Designing a nanobody against tunicamycin resistance protein

The target is tunicamycin resistance protein from Eubacteriales: MIYWINGAYGVGKSTVAEQLRAKLPKAHIFDAEEVGNAVRDNYPEECKHSIIFEGYPLWRELNCKLLKDICSKYDGDIIVPMTLVLDVSYTEIIQRLTDGGISVGYVILDGDRQTIHDRIIKRGEDEECWCMNNIQTCLDAQCGDMRAEHINTVGRTPGEIADEIIKRFESL

The starting nanobody, numbered sequentially along its chain, is: QVQLQESGGGLVQAGGSLRLSCAASGSIGSIIQMTWYRQAPGKQREWVATMASSGFTRYASSVEGRFTLSRDNAKNTVYLQMNSLKPEDTAVYYCNLLDTRGSYWGQGTQVTVSS

Computed backbone of the complex, before any changes:
Amino acid sequence: MIYWINGAYGVGKSTVAEQLRAKLPKAHIFDAEEVGNAVRDNYPEECKHSIIFEGYPLWRELNCKLLKDICSKYDGDIIVPMTLVLDVSYTEIIQRLTDGGISVGYVILDGDRQTIHDRIIKRGEDEECWCMNNIQTCLDAQCGDMRAEHINTVGRTPGEIADEIIKRFESL
Amino acid sequence: QVQLQESGGGLVQAGGSLRLSCAASGSIGSIIQMTWYRQAPGKQREWVATMASSGFTRYASSVEGRFTLSRDNAKNTVYLQMNSLKPEDTAVYYCNLLDTRGSYWGQGTQVTVSS
């Protein structure tokens, strides 16, 4: 199955993804940002209209197609740590995968602004980076999203969070 | 529902200046970016400039150094200051807003630069 780990930049998605990979047999981490780099970096400057990867229809389409192809060929779980804030991304990626018969565990890691802020600073990123500038936009887009399983991250280890993710989707 | 209102277009001589406005109203979600495009008759719509919600700006190479984005967050309005206008800047200028809920377009404003 696919585990899609959504949440604000800096909420701990990558660390949770590594814990999931360690706990699940034959799990693989899929990097949707590399797909974004492939799309955006090959565009002429005049085609680079969006600040976020989600703003490119081709990015949404390619992620969906790659994940379908991998799932047709690979019997291990796929872990996708990637922030989504647009409704069209849910429709064109998550919904399209599930409509195609692929089991998707769609998770939002819930954090708070101050904890995420402090974590970004601790990693050595500055207050002017993309992640810092968009914390609240991500939180606002995600906090009421009833399409996802919400998992609180405050005061919990990545291992505890990964265990809860596995438990919530074990019936799929 | 989001509504965009472009204004400030008109007729100007080459070398002149115009300031376009794009005002957003209605049920606006969390804004990601506001973008200016333009379309001359018989041509494809082309990207002109983008302002992210953070204030970060990017410009197409054809307008960089001549066009400047600014904003008034209290009014949900982005401005495009167009200086040193050329006949090839003649087009209908469109504003686009991308928020978490959707992508919205204005009706456009005509800019005509005479030689």

Every structure and binding effect described here is a computational prediction, not a measurement.

How does the T100F design fare against the starting nanobody, our first reference? Prediction: it fares worse, and the reference stays. In CDR3, T100 makes a backbone-to-backbone hydrogen bond with target D87 and rests against target A141. With phenylalanine, the binder cannot be placed reliably, so the new contacts are unknown. The ring may be too bulky here.

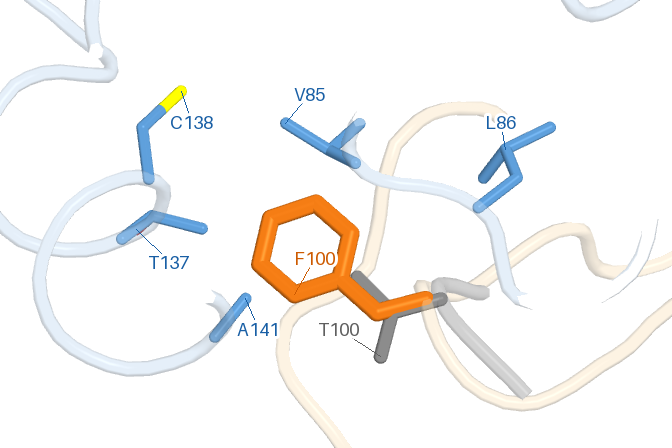
T100F near target V85, L86 and A141, with the old side chain gray, the new one orange and target residues blue. The close-ups each come from a single predicted structure, whose polar contacts are dashed; only those that persist from model to model count as bonds in the text.

What would you expect Q33E to do to binding? Prediction: it strengthens it greatly, and this design becomes the reference. In CDR1, Q33 touches target S50 and hydrogen-bonds to the backbone of target I51. Glutamate keeps these contacts, leans on I51, and adds hydrogen bonds to target S50 and the backbone of target I52. Binder I32 also gains contact with target V85. A carboxylate accepts hydrogen bonds through both oxygens, which probably suits this loop's hydroxyl and backbone NH groups.

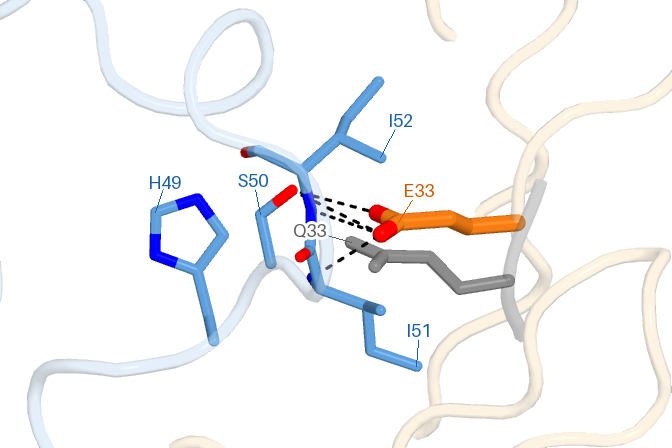
Q33E beside target H49, S50, I51 and I52.

Is R58Q an improvement or a regression? Prediction: a regression, so it is dropped. In CDR2, R58 forms a salt bridge with target E45, hydrogen-bonds to the backbone of target K48, and lies along K48 and I51. The shorter, neutral glutamine keeps only the I51 contact, and binder W47 loses touch with target E46. Binder S61 picks up hydrogen bonding to E45, apparently too little to replace arginine's charge and reach.

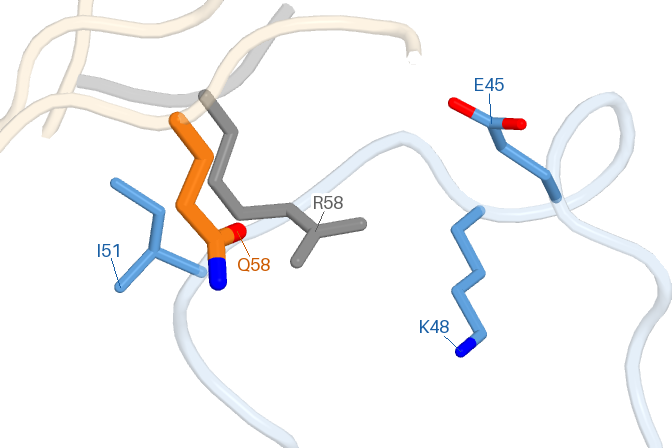
R58Q with target E45, K48 and I51.

With L98I, would the nanobody be a better or a worse binder? Prediction: worse, and leucine stays. Both side chains sit against target L86 from CDR3, so the contacts do not explain the difference. Isoleucine branches closer to the backbone and may fit less comfortably.

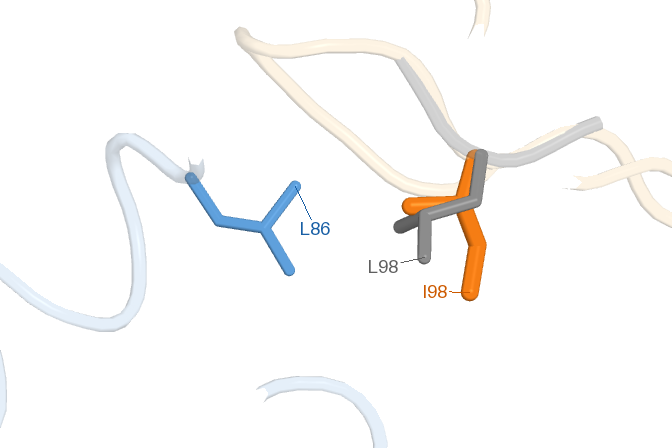
L98I next to target L86.

Does F56Y count as an affinity-maturing change? Prediction: no, affinity stays about flat, and the change is not kept. Either ring at this CDR2 position rests on target I51. The added hydroxyl finds no partner on the target, which may be why it matters so little.

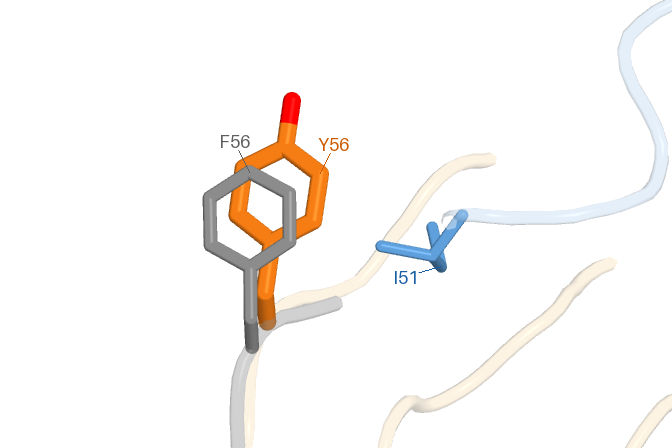
F56Y next to target I51.

Does S54N disrupt association with the target? Prediction: no, association is essentially unaffected, and the reference stands. Serine and asparagine both touch target N133 from CDR2, and the amide adds no hydrogen bond to the target. Binder I32 loses its contact with target V85 at no evident cost.

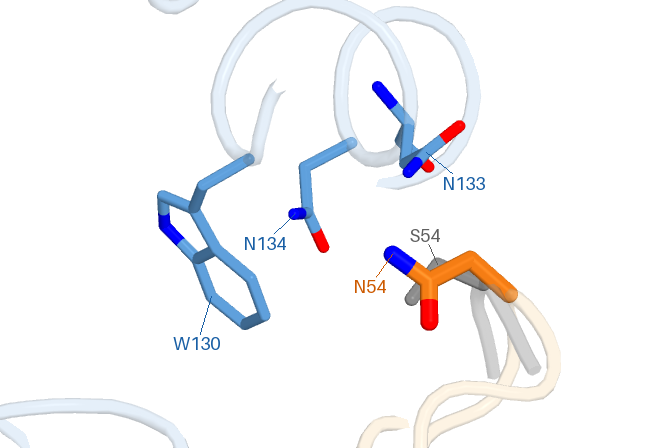
S54N near target W130, N133 and N134.

How does T100Y compare with the reference? Prediction: it fares worse and is set aside. Tyrosine preserves the backbone hydrogen bond with target D87 and the contact with target A141. Binder I32 leaves target V85, but S54N tolerates that same loss, so the contacts offer no clear cause. Together with T100F, the result suggests that aromatic bulk is unwelcome here.

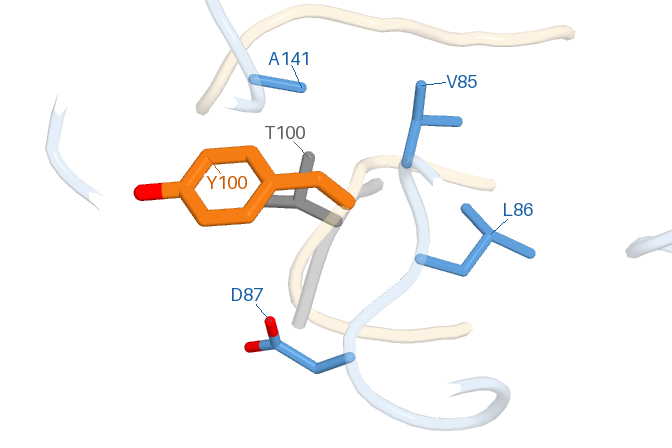
T100Y among target V85, L86, D87 and A141.

What is A52K likely to do to binding strength? Prediction: it weakens it severely, so alanine stays. The methyl group of A52, in CDR2, sits against target I51. The lysine design yields no trustworthy bound arrangement. A long, charged side chain probably has too little room beside this hydrophobic residue.

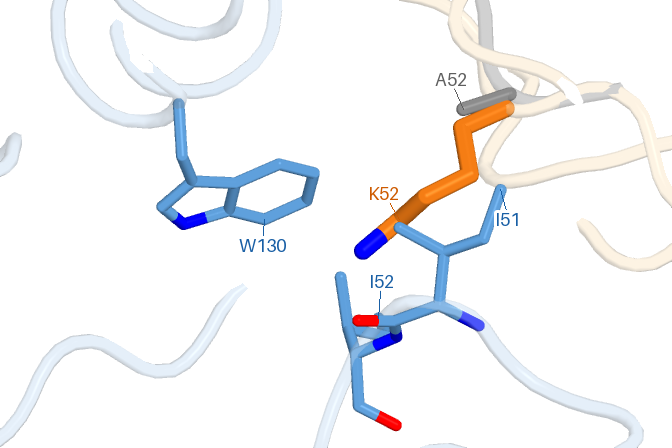
A52K laid onto the earlier design's pose, near target I51, I52 and W130.

In terms of binding, is T50S a step forward or back? Prediction: a large step back, and it is discarded. Binder T50, in CDR2, hydrogen-bonds to the backbone of target H49 and touches target I51. Serine does both as well, so the contacts alone do not account for the drop. Threonine's extra methyl may fill space and hold the hydroxyl in position.

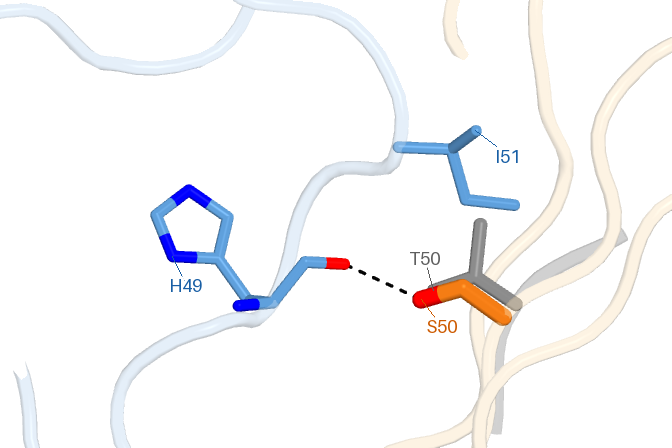
Binder change T50S beside target H49 and I51.

Would A52F leave the binder better or worse off? Prediction: much worse, and the reference holds. Where alanine touches only target I51, phenylalanine also reaches target I52 and N134. However, binder I32 loses target V85 and L86, and binder T50 loses I51. The ring seems to prop its neighbours away from the target. As with lysine, size is the likely problem.

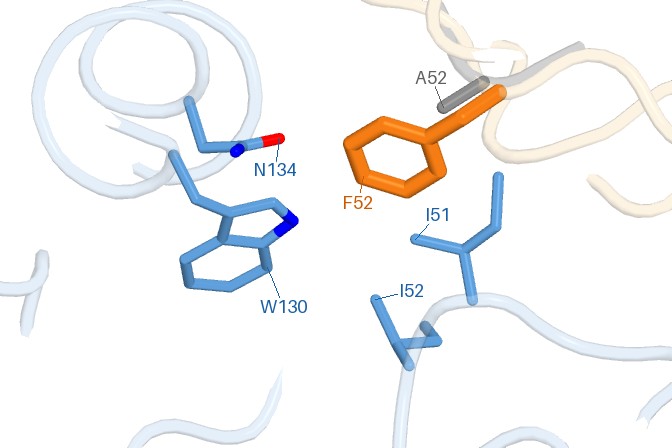
A52F among target I51, I52, W130 and N134.

Would L98G mature affinity? Prediction: no, it erodes affinity sharply and is not adopted. Leucine covers target L86, whereas glycine, having no side chain, makes no lasting contact with the target. With isoleucine also falling short, this spot appears to need both hydrophobic bulk and leucine's particular shape.

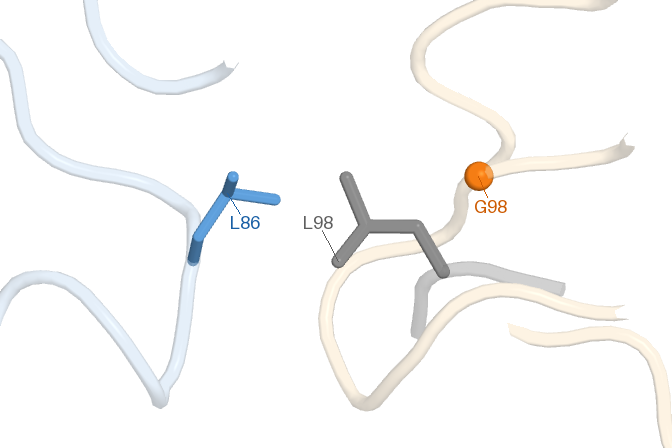
L98G next to target L86.

Does S30I interfere with association? Prediction: no, it promotes association, and this design, carrying Q33E+S30I, becomes the reference. In CDR1, serine touches target A141, while isoleucine spans both D140 and A141. The larger nonpolar side chain probably buries more of this helix surface. Even an acidic residue such as D140 has carbon atoms to rest against.

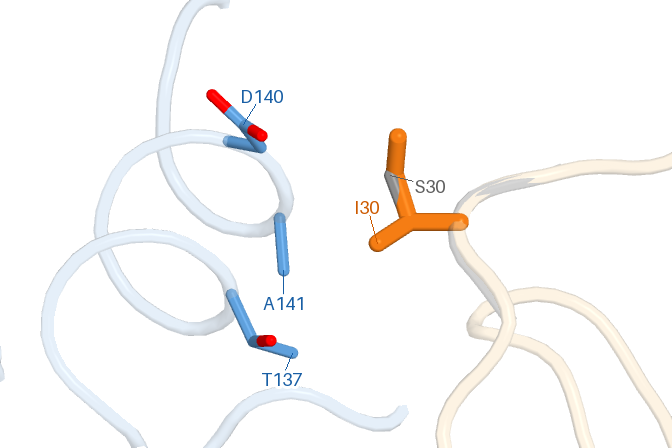
S30I near target T137, D140 and A141.

How does S103D fare against this reference? Prediction: about equally, so serine is retained. Neither serine nor aspartate at this CDR3 position stays in contact with the target, so the added negative charge presumably has nothing close by to attract or repel.

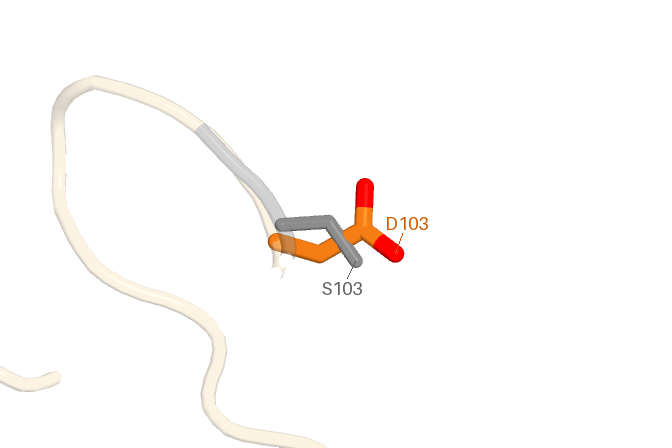
S103D, with no target residue close enough to be drawn.

What, if anything, should D99V do to binding? Prediction: next to nothing, and the reference is unchanged. Aspartate and valine each only graze target L86 from CDR3. Trading charge for hydrophobicity probably counts for little when the side chain is so weakly engaged.

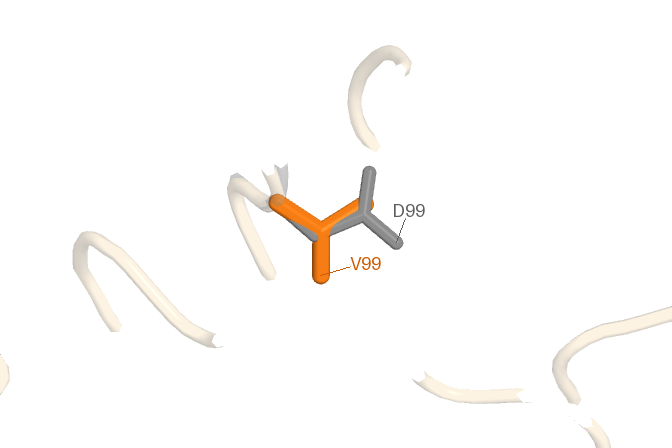
D99V, with no target residue near enough to appear.

Is T50G an improvement or a regression? Prediction: a large regression, so threonine stays. Glycine gives up the hydrogen bond to the backbone of target H49 and merely brushes target I51. Binder W47 also loses target E46, and binder R58 loses its salt bridge with target E45. Taken with T50S, this suggests that the whole threonine side chain helps seat the surrounding residues.

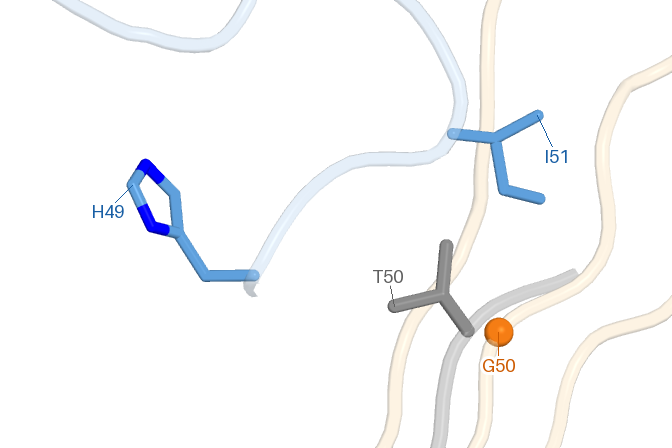
Binder change T50G beside target H49 and I51.

Hypothetically, would the nanobody hold the target more tightly or more loosely with E33Y? Prediction: far more loosely, and glutamate is kept. E33 hydrogen-bonds to target S50 and to the backbone of target I51 and I52. Tyrosine holds no persistent contact with the target, and the binder docks differently. A bulky, neutral ring evidently cannot stand in for the carboxylate that anchors this loop.

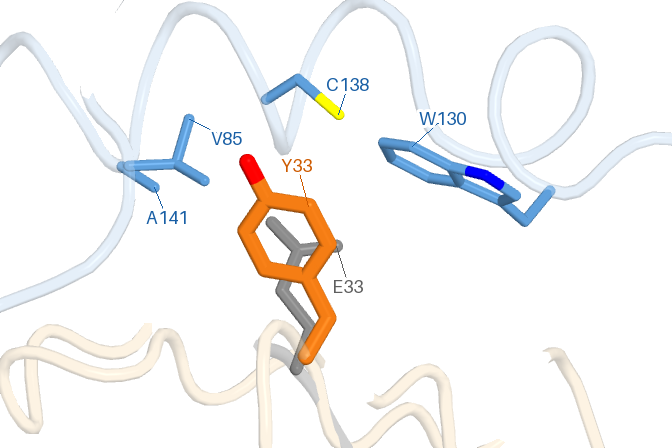
E33Y with the old binder laid onto the new pose, near target V85, W130, C138 and A141.

Is R58I an affinity-maturing change? Prediction: no, it erodes affinity heavily and is left behind. Isoleucine can provide neither arginine's salt bridge with target E45 nor its side-chain hydrogen bond to the backbone of target K48, and no dependable model of the complex emerges. As with R58Q, the loss of a long, positive side chain is the likely cause.

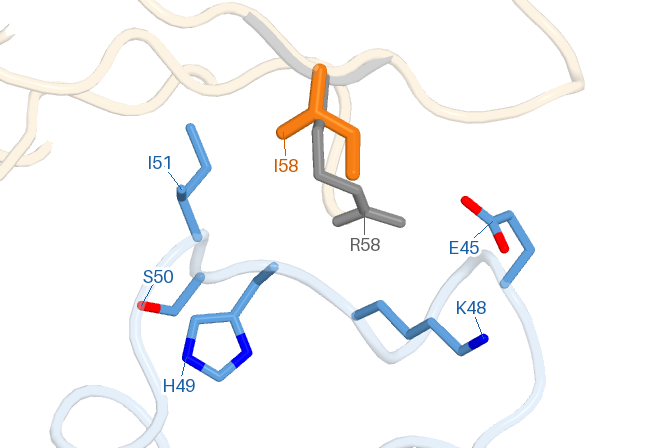
R58I laid onto the earlier design's pose, near target E45, K48, H49, S50 and I51.

Does E33F disrupt the binder's association with the target? Prediction: yes, severely, and the reference remains. The binder adopts another orientation, in which phenylalanine lies against target T137 and A141 and glutamate's hydrogen bonds to the S50 to I52 stretch are gone. Both aromatic replacements shift the binder, which suggests that this polar anchor helps set its orientation.

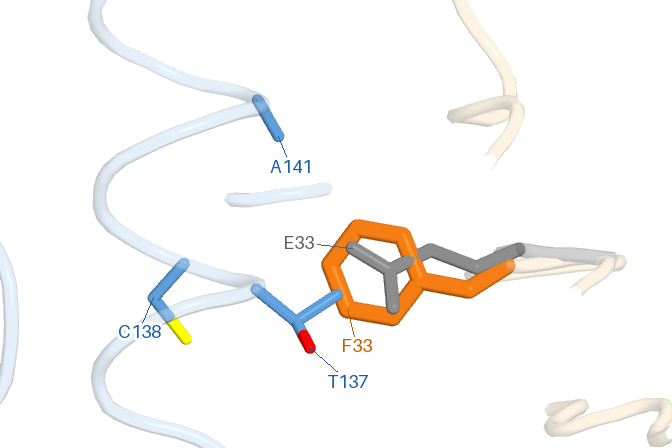
E33F with the old binder laid onto the new pose, near target T137, C138 and A141.

The best design overall carries Q33E+S30I. It has a confidently modelled interface and is predicted to bind far better than the starting nanobody. Its sequence is: QVQLQESGGGLVQAGGSLRLSCAASGSIGIIIEMTWYRQAPGKQREWVATMASSGFTRYASSVEGRFTLSRDNAKNTVYLQMNSLKPEDTAVYYCNLLDTRGSYWGQGTQVTVSS

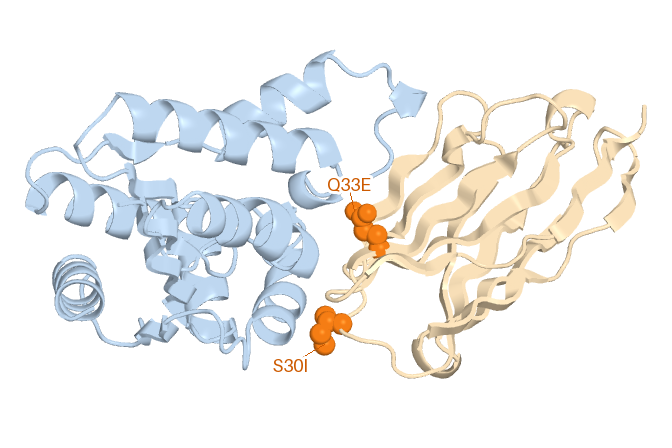
The whole final complex, with the target pale blue, the binder pale orange and the changed side chains I30 and E33 as orange spheres.

What, then, does this target want from a binder? Above all, the predictions favor a close polar fit to the target loop from K48 to I52. That means glutamate at binder position 33 for target S50 and the I51 and I52 backbone, threonine at 50 for the H49 backbone and I51, and arginine at 58 for target E45 and the K48 backbone. Framework W47, never varied, adds contacts with target E46 and H49.

Around these anchors, the predictions favor side chains of the right size: alanine at binder position 52 against target I51, leucine at 98 against L86, isoleucine at 30 across D140 and A141, and threonine at 100, where the backbone pairs with D87. They disfavor aromatic rings at 33 or 100, large residues at 52, anything smaller than threonine at 50, glycine or isoleucine at 98, and shorter, neutral replacements at 58. Binder positions 54, 56, 99 and 103 each tolerate the one change tried, with no predicted gain.